# Reading an antibody interface, one mutant at a time

Let's start with P34. It is a proline in a target loop, a rigid, greasy knuckle offered to whatever approaches it. The target is an NAD-dependent epimerase/dehydratase family protein from Sphingobacteriaceae, and our binder is an antibody Fv, a heavy-chain and a light-chain variable domain. Every structure and every outcome I describe is computed; none is measured.

Target: MRVLVTGSSGRLGAVTVQHLRTHGHDVTGIDLIPAETTDALIDILNKDAVLAVTQNIDAIIHTAAIHGKHYELNYPREAFIDVNIYGTLNLLNACVTNGISKLLYTSTTSIYGDV

Starting binder: VH: EVQLQESGPSLVKPSQTLSLTCSVTGDSISRISWSWIRKFPGNKLEYMGYIFNEGLTLYHPSLKSRISITRDTSKNQYYLQLNSVTTEDTATYYCASENLDVWGAGTTVTVSS VL: DIVLTQSPATLSVTPGDSVSLSCRASQSVRRVLHWYQQKSHESPRLLIKYNSVRESGIPSRFSGSGSGTDFTLSINSVETEDFGMYFCQQALQFPTTFGGGTKLEIK

Structure prediction before any mutation:
């Protein structure tokens, strides 16, 4: 399958990319932070980037991560929630526009935004 | 308005280290990632690598053994080091912002005996 | 690495002509392809991002089309300021790569 993994530089995202590649899937990793498991640096708040990268994708695995970049930009708590919601909405709209029927949302420690 | 300017030597001898500085004004180098790109004679562009706001780097695989990108946030500068240069490293070197939407003016480096 | 092949290498036109510049990728880059202009003695300038989104301040006579492996930059009614080099870039897969360029010159 052609799989897009968001948050591919985070702990869960990186393991997910590695696992899927070991099982022969065609994986595109996207994140704001560079890593060997990240193929493209794409902000999921960027609608045009999300539409472009999700063309011809069979499934999206959304690892719900508000990365330190968003957090270190000192977002208010309400803006932090809105940023995560709008990013997910862009992925859902891309599923409709690009005909993607499979989206899995997963989450780990990055939801809390402290450490 | 973000502006980038490359500086460094225009001539480097083979086997030496090429060292360049990018000076950034109008933005903090801690905010986004910053790139080095070079253009060879004959108009071939090569993306060399970047440095991210936390100091993490990612390098073109063909350069990984001899490239280093570093920064000094107090000077708002980031740097390129390319070790063991050959005449094939002769190029115009550019620094650029994360999305390659703002580029420096470029500096031409010749590698010659 | 993904190879981008631009054609033609040189395109000679008269101001007012409409032109198309080709970029072909060795494998699909979906729509994660950008176009740059570089005039003599200047640095590259981003024109089009994600195949079809004009950068702020870019005239509407510039447009991008295509997807996957075949992309086109169109310039409707070339103006004298448009002469120079044009490069495509894929950003789907690291390392990001550039095409060899098309020189747009006055006939």
């Amino acid at each position: 399958m052609r799989v897009l993994v968001t948050g591919s530089s985070g702990r869960l995202g990186a393991v997910t990319v590695q696992h899927l590649r070991t099982h022969g899937h065609d994986v595109t990793g996207i994140d704001l932070i560079p890593a060997e498991t990240t193929d493209a640096l794409i902000d999921i708040l960027n609608k045009d980037a999300v539409l472009a990268v999700t063309q011809n994708i069979d499934a999206i695995i959304h690892t719900a991560a508000i990365h330190g970049k968003h957090y270190e930009l000192n977002y208010p708590r309400e803006a932090f929630i809105d940023v995560n919601i709008y990013g997910t909405l862009n992925l859902l709209n891309a599923c409709v526009t690009n005909g993607i029927s499979k989206l899995l949302y997963t989450s780990t420690t990055s939801i809390y935004g402290d450490v | 308005e973000v502006q980038l300017q490359e500086s460094g030597p225009s001539l480097v001898k083979p086997s030496q280290t090429l060292s360049l500085t990018c000076s950034v004004t109008g933005d903090s180098i801690s905010r986004i990632s910053w790139s080095w790109i070079r253009k060879f004679p004959g108009n071939k562009l090569e993306y060399m690598g970047y440095i991210f706001n936390e100091g993490l780097t990612l390098y073109h695989p063909s350069l990984k053994s001899r490239i280093s990108i570093t920064r000094d946030t107090s000077k708002n500068q980031y740097y390129l080091q390319l070790n063991s240069v050959t005449t094939e490293d002769t190029a115009t070197y550019y620094c650029a912002s994360e999305n390659l939407d703002v580029w420096g003016a470029g500096t031409t480096v010749t590698v010659s005996s | 690495d993904i190879v981008l092949t631009q054609s033609p290498a040189t395109l000679s036109v008269t101001p007012g002509d409409s032109v198309s510049l080709s970029c072909r990728a060795s494998q699909s880059v979906r729509r994660v392809l950008h176009w740059y202009q570089q005039k003599s003695h200047e640095s590259p300038r981003l024109l089009i991002k994600y195949n079809s989104v004009r950068e702020s301040g870019i005239p509407s006579r510039f447009s991008g089309s295509g997807s996957g492996t075949d992309f086109t930059l169109s310039i409707n009614s070339v103006e004298t300021e448009d002469f120079g080099m044009y490069f495509c870039q894929q950003a789907l897969q690291f390392p990001t790569t550039f095409g060899g360029g098309t020189k747009l010159e006055i006939k």

Residues are numbered sequentially along each chain, not by an antibody scheme.

In the starting model, the heavy-chain leans on the loop around P34: Y50 touches P34 and L41, F52 covers L32 and I33, and L58 rests on P34. The light-chain works mostly along a second stretch, D48 to I57. There R30 and R31 meet A52, V53 and Q55, while Y50 lies over D48, A49 and A52. This design is our first baseline, and each mutant is compared with the best design so far.

## 1. Heavy-chain F52G + light-chain Y50W

Carrying F52G + Y50W, the binder is predicted to form a far weaker interaction with the target than the baseline does. Heavy-chain F52, in CDR-H2, covers target L32 and I33; light-chain Y50, in CDR-L2, covers D48, A49 and A52. With both changed, the model no longer settles on a reliable arrangement, so there are no new contacts to read. Glycine has no side chain to cover those greasy residues, which may explain the loss, but the pair doesn't separate the two mutations. The baseline stays.

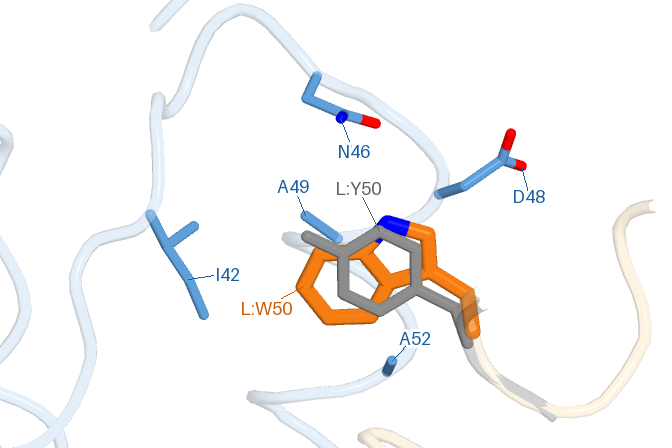
Light-chain Y50W laid onto the earlier design's pose, with the old side chain in gray, the new one in orange, and target residues I42, N46, D48, A49 and A52 in blue. Each close-up shows one of several predicted models, with close polar atoms joined by dashes; a bond that most other predictions lack is treated as absent in the text.

## 2. Heavy-chain L56Y + light-chain R31G

Modeling suggests that, upon L56Y + R31G, the binder gains affinity for the target. Heavy-chain L56, in CDR-H2, only grazes I33 and P34; Y56 lies against P34 and A35. Light-chain R31, in CDR-L1, rests on A52 and Q55 and shares a backbone-to-backbone hydrogen bond with A52. G31 keeps that bond, and its own backbone adds one to Q55. Tyrosine's broad ring probably suits the proline, though the gain belongs to the pair. Both mutations go into the new baseline.

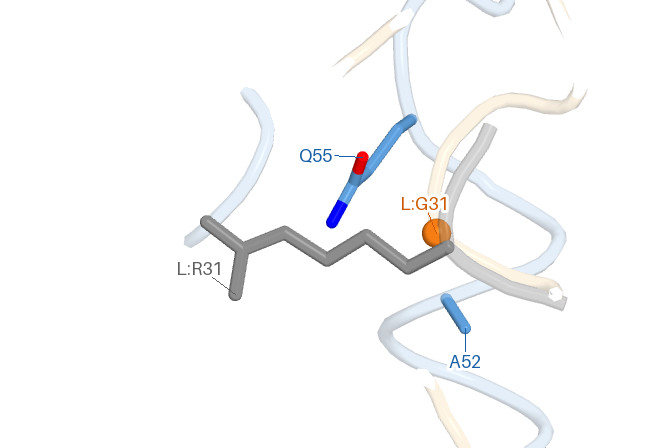
Light-chain R31G, with target residues A52 and Q55.

## 3. Light-chain G31Y + light-chain A91Q

Where G31Y + A91Q is made, this binder's predicted affinity falls steeply. In the baseline, G31 makes its backbone hydrogen bonds to A52 and Q55, while A91, in CDR-L3, is only just within reach of A40. The mutant gives no dependable placement for either new side chain. A large ring at 31 may be too bulky so close to the target, but A91Q could share the blame. Neither mutation is kept.

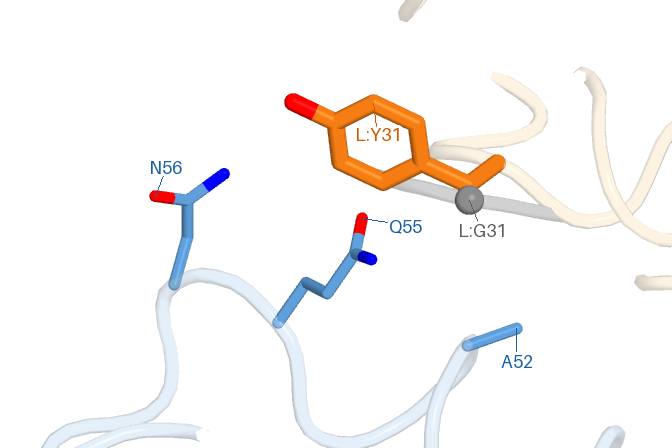
Light-chain G31Y, with target residues A52, Q55 and N56.

## 4. Light-chain Y50W

Carrying Y50W, the binder is predicted to form an interaction with the target that matches the baseline's. Here the CDR-L2 mutation stands alone. Y50 lies on D48, A49 and A52; W50 covers the same three and reaches I42 as well. One flat aromatic replaces another, which likely explains why so little changes. It also makes F52G the likelier culprit in the first mutant, although the baseline has moved since then. With no predicted gain, the baseline keeps its tyrosine.

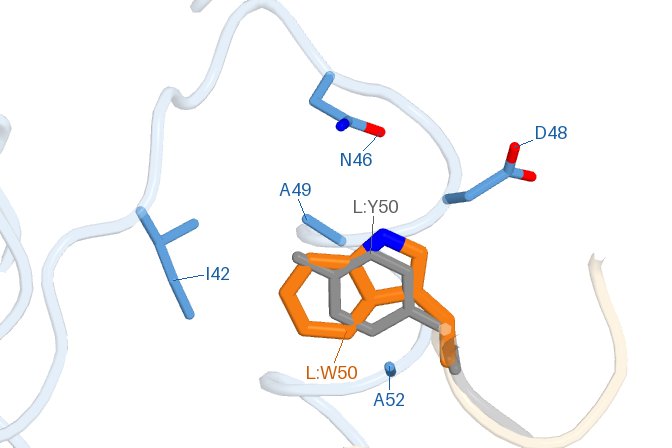
Light-chain Y50W, with target residues I42, N46, D48, A49 and A52.

## 5. Heavy-chain F52S + light-chain R30T

Modeling suggests that, upon F52S + R30T, the binder loses a great deal of affinity for the target. Heavy-chain F52 now sits against I33, P34 and L73. Light-chain R30, in CDR-L1, hydrogen-bonds to T28 and to the backbone of V53, and lies along V53, Q55 and I57. No trustworthy arrangement survives the double change. Serine is small and polar, a poor cover for a greasy patch, and that may be part of the story; threonine's share can't be separated. The baseline is unchanged.

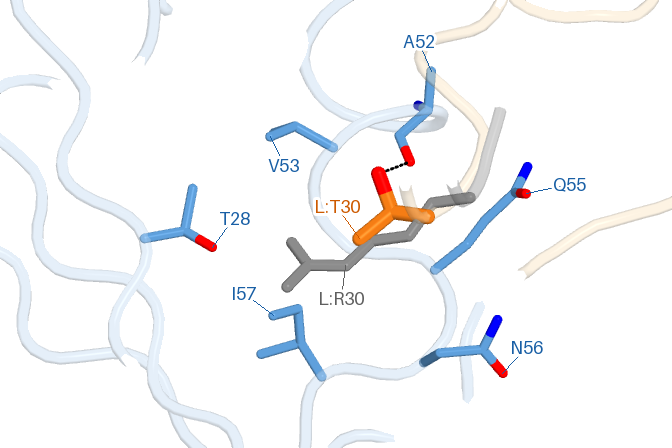
Light-chain R30T, with target residues T28, A52, V53, Q55, N56 and I57.

## 6. Heavy-chain Y56F + light-chain G31F

Where Y56F + G31F is made, this binder's affinity is predicted to drop sharply. Heavy-chain Y56 rests on P34 and A35, and light-chain G31 holds A52 and Q55 through its backbone. Once again, the mutant's pose can't be relied on. Y56F removes only a hydroxyl, whereas G31F puts a large ring where there was no side chain, so bulk at 31 is the more natural suspect. That remains an inference from a pair. The baseline carries on as before.

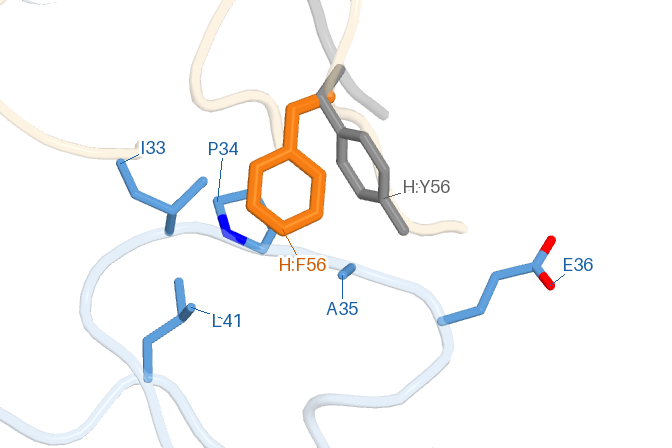
Heavy-chain Y56F laid onto the earlier design's pose, with target residues I33, P34, A35, E36 and L41.

## 7. Heavy-chain L58R + light-chain Q93R

Carrying L58R + Q93R, the binder is predicted to form a stronger interaction with the target than the baseline does. Neither old residue holds a steady contact. Heavy-chain R58, in CDR-H2, now hydrogen-bonds to the backbone of T38. Light-chain R93, in CDR-L3, forms salt bridges with D26 and D39 and hydrogen bonds to T28 and the backbone of V27. Its positive charge plausibly suits the two aspartates, even with the like-charged target R21 nearby. The two mutations share the credit, and both enter the baseline.

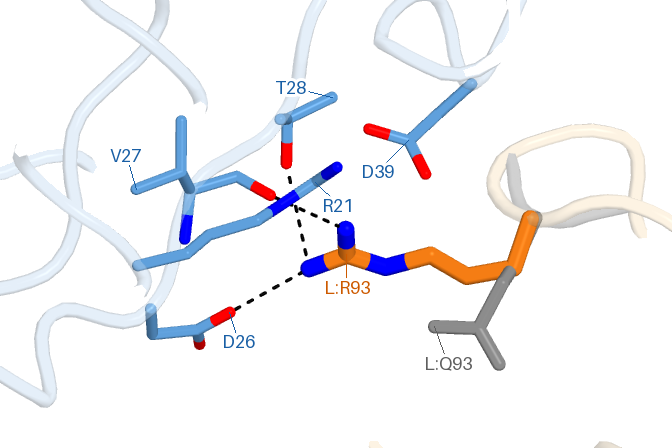
Light-chain Q93R, with target residues R21, D26, V27, T28 and D39.

## 8. Light-chain F94Q

Modeling suggests that, upon F94Q, the binder retains its affinity for the target. F94, in CDR-L3, makes only slight contact with D39. Q94 hydrogen-bonds to the backbone of D39, and heavy-chain R58 picks up a bond to the backbone of A35. On paper that looks like progress, yet the prediction doesn't move, and the contacts don't tell us why. The baseline keeps F94.

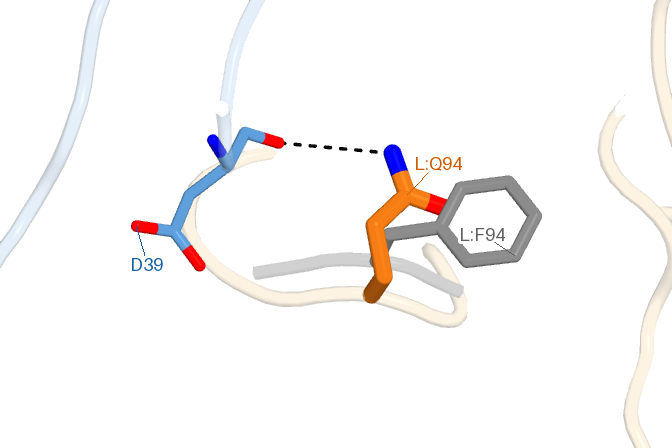
Light-chain F94Q, with target residue D39.

## 9. Heavy-chain Y50I + light-chain R93M

Where Y50I + R93M is made, this binder's affinity is predicted to plunge. Heavy-chain Y50, in CDR-H2, covers P34 and L41; I50 holds nothing steadily, and neighboring F52 lets go of I33. Light-chain R93 gives up its salt bridges and hydrogen bonds, and M93 merely rests on D39. Methionine carries no charge to answer D26 and D39, a likely part of the loss, but the aromatic ring went at the same time. Both mutations are dropped.

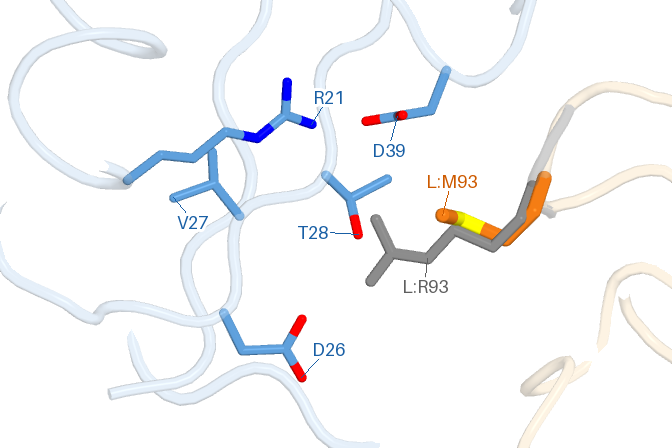
Light-chain R93M, with target residues R21, D26, V27, T28 and D39.

## 10. Light-chain Y50I

Carrying Y50I, the binder is predicted to form a far weaker interaction with the target than the baseline does. This is the light-chain's Y50 again, lying on D48, A49 and A52, and this time it changes alone. With isoleucine there, the model finds no reliable pose. Isoleucine is greasy but not flat or aromatic; since tryptophan was tolerated here, the ring itself seems to matter. The tyrosine stays in the baseline.

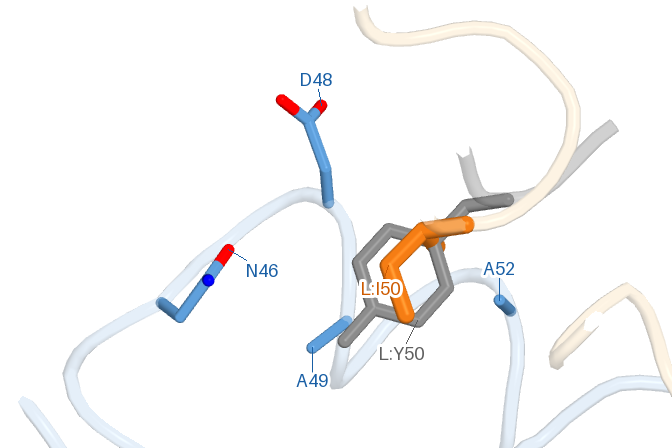
Light-chain Y50I, with target residues N46, D48, A49 and A52.

## 11. Heavy-chain N53Y + light-chain G31A

Modeling suggests that, upon N53Y + G31A, the binder keeps its affinity for the target. Heavy-chain N53, in CDR-H2, skims L73, and Y53 does little more, skimming L73 and Y75; its neighbor E54 now rests on L73. Light-chain A31 keeps the backbone bond to A52 and trades the one to Q55 for light packing against both residues. Alanine is small enough, it seems, to fit where glycine was. The baseline holds.

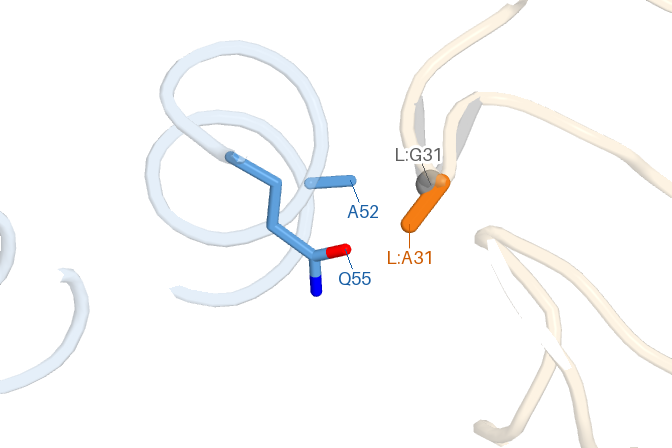
Light-chain G31A, with target residues A52 and Q55.

## 12. Heavy-chain S33R + light-chain G31S

Where S33R + G31S is made, this binder's affinity is predicted to slip. Heavy-chain S33, in CDR-H1, hardly meets L41, while R33 lies against it. Light-chain S31 keeps the backbone bond to A52, touches A52 and hydrogen-bonds to Q55, and R30 leans on V53. The contacts look as full as before, so they don't explain the loss, and the pair leaves its source open. Neither mutation is carried forward.

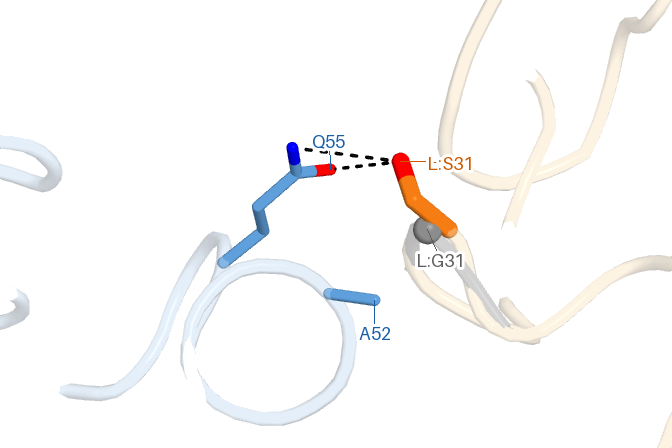
Light-chain G31S, with target residues A52 and Q55.

## 13. Light-chain R30N

Carrying R30N, the binder is predicted to form a stronger interaction with the target than the baseline does. R30 hydrogen-bonds to T28 and the backbone of V53, and lies on Q55 and I57. N30 gives up T28 and I57, but it hydrogen-bonds to the backbone of both V53 and Q55 and packs against both. Nearby S28 gains a hydrogen bond to N56. Asparagine's compact, polar side chain may simply suit this stretch of backbone better. The mutation joins the baseline.

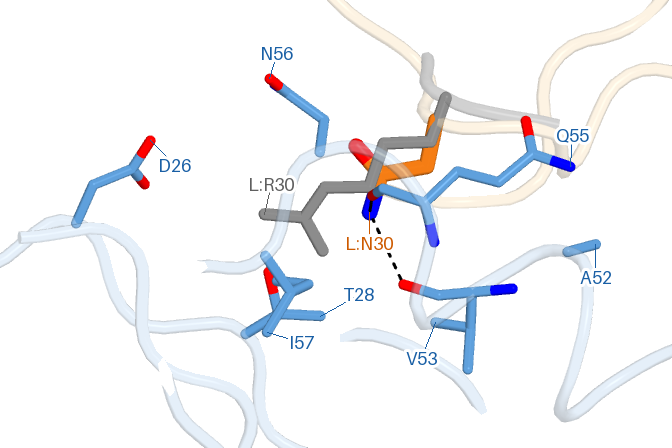
Light-chain R30N, with target residues D26, T28, A52, V53, Q55, N56 and I57.

## 14. Light-chain Y50D

Modeling suggests that, upon Y50D, the binder loses a great deal of affinity for the target. Y50 still covers D48, A49 and A52 in the baseline; with D50, no dependable pose emerges. The aromatic ring is gone, and a negative charge now sits in a position that faced D48, also negative. Either could plausibly hurt. The baseline keeps Y50.

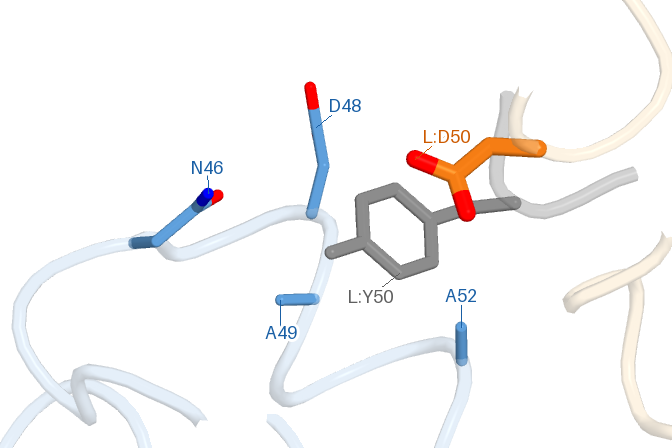
Light-chain Y50D, with target residues N46, D48, A49 and A52.

## 15. Heavy-chain R58N

Where R58N is made, this binder's affinity is predicted to be preserved. R58 hydrogen-bonds to the backbone of T38, and N58 holds no steady contact, though F52 now reaches L73. That single bond at the edge probably contributes little. The baseline stays as it is, with R58.

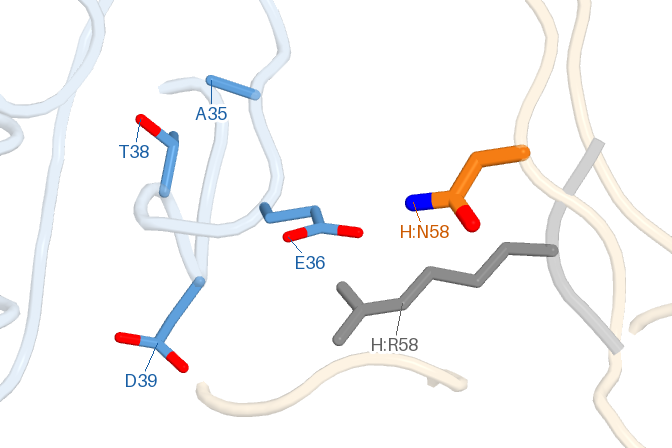
Heavy-chain R58N, with target residues A35, E36, T38 and D39.

## Where the design ends up

The best design overall is the light-chain R30N mutant. It carries heavy-chain L56Y and L58R with light-chain R30N, R31G and Q93R, and is predicted to bind far more strongly than the starting design.

Final binder: VH: EVQLQESGPSLVKPSQTLSLTCSVTGDSISRISWSWIRKFPGNKLEYMGYIFNEGYTRYHPSLKSRISITRDTSKNQYYLQLNSVTTEDTATYYCASENLDVWGAGTTVTVSS VL: DIVLTQSPATLSVTPGDSVSLSCRASQSVNGVLHWYQQKSHESPRLLIKYNSVRESGIPSRFSGSGSGTDFTLSINSVETEDFGMYFCQQALRFPTTFGGGTKLEIK

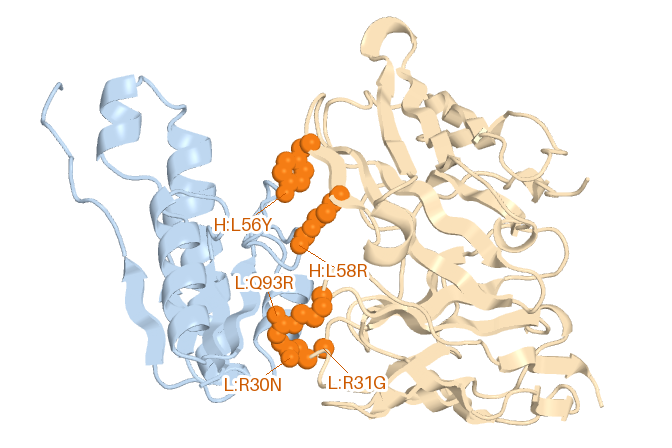
The whole final complex, with the target in pale blue, the binder in pale orange, and the side chains that differ from the start as orange spheres.

## What this target wants from a binder

The predictions favor aromatic cover on the loop around P34. Heavy-chain Y50, F52 and Y56 supply it, and both attempts to shrink F52 fail badly, though always alongside another mutation. Light-chain Y50 is the clearest case: tryptophan serves as well as tyrosine, while isoleucine and aspartate, each tested alone, are predicted to cost a great deal.

At light-chain 31, stay small. Glycine and alanine fit, serine is uncertain, and the large rings of tyrosine and phenylalanine are best avoided, with the caution that every change there came in a pair. At light-chain 30, asparagine is favored over arginine for meeting the backbone of V53 and Q55.

At light-chain 93, a positive charge suits D26 and D39, though no mutant tests it alone. Heavy-chain 58 is freer, since arginine and asparagine come out alike. And be wary of counting contacts: F94Q adds hydrogen bonds with no predicted gain.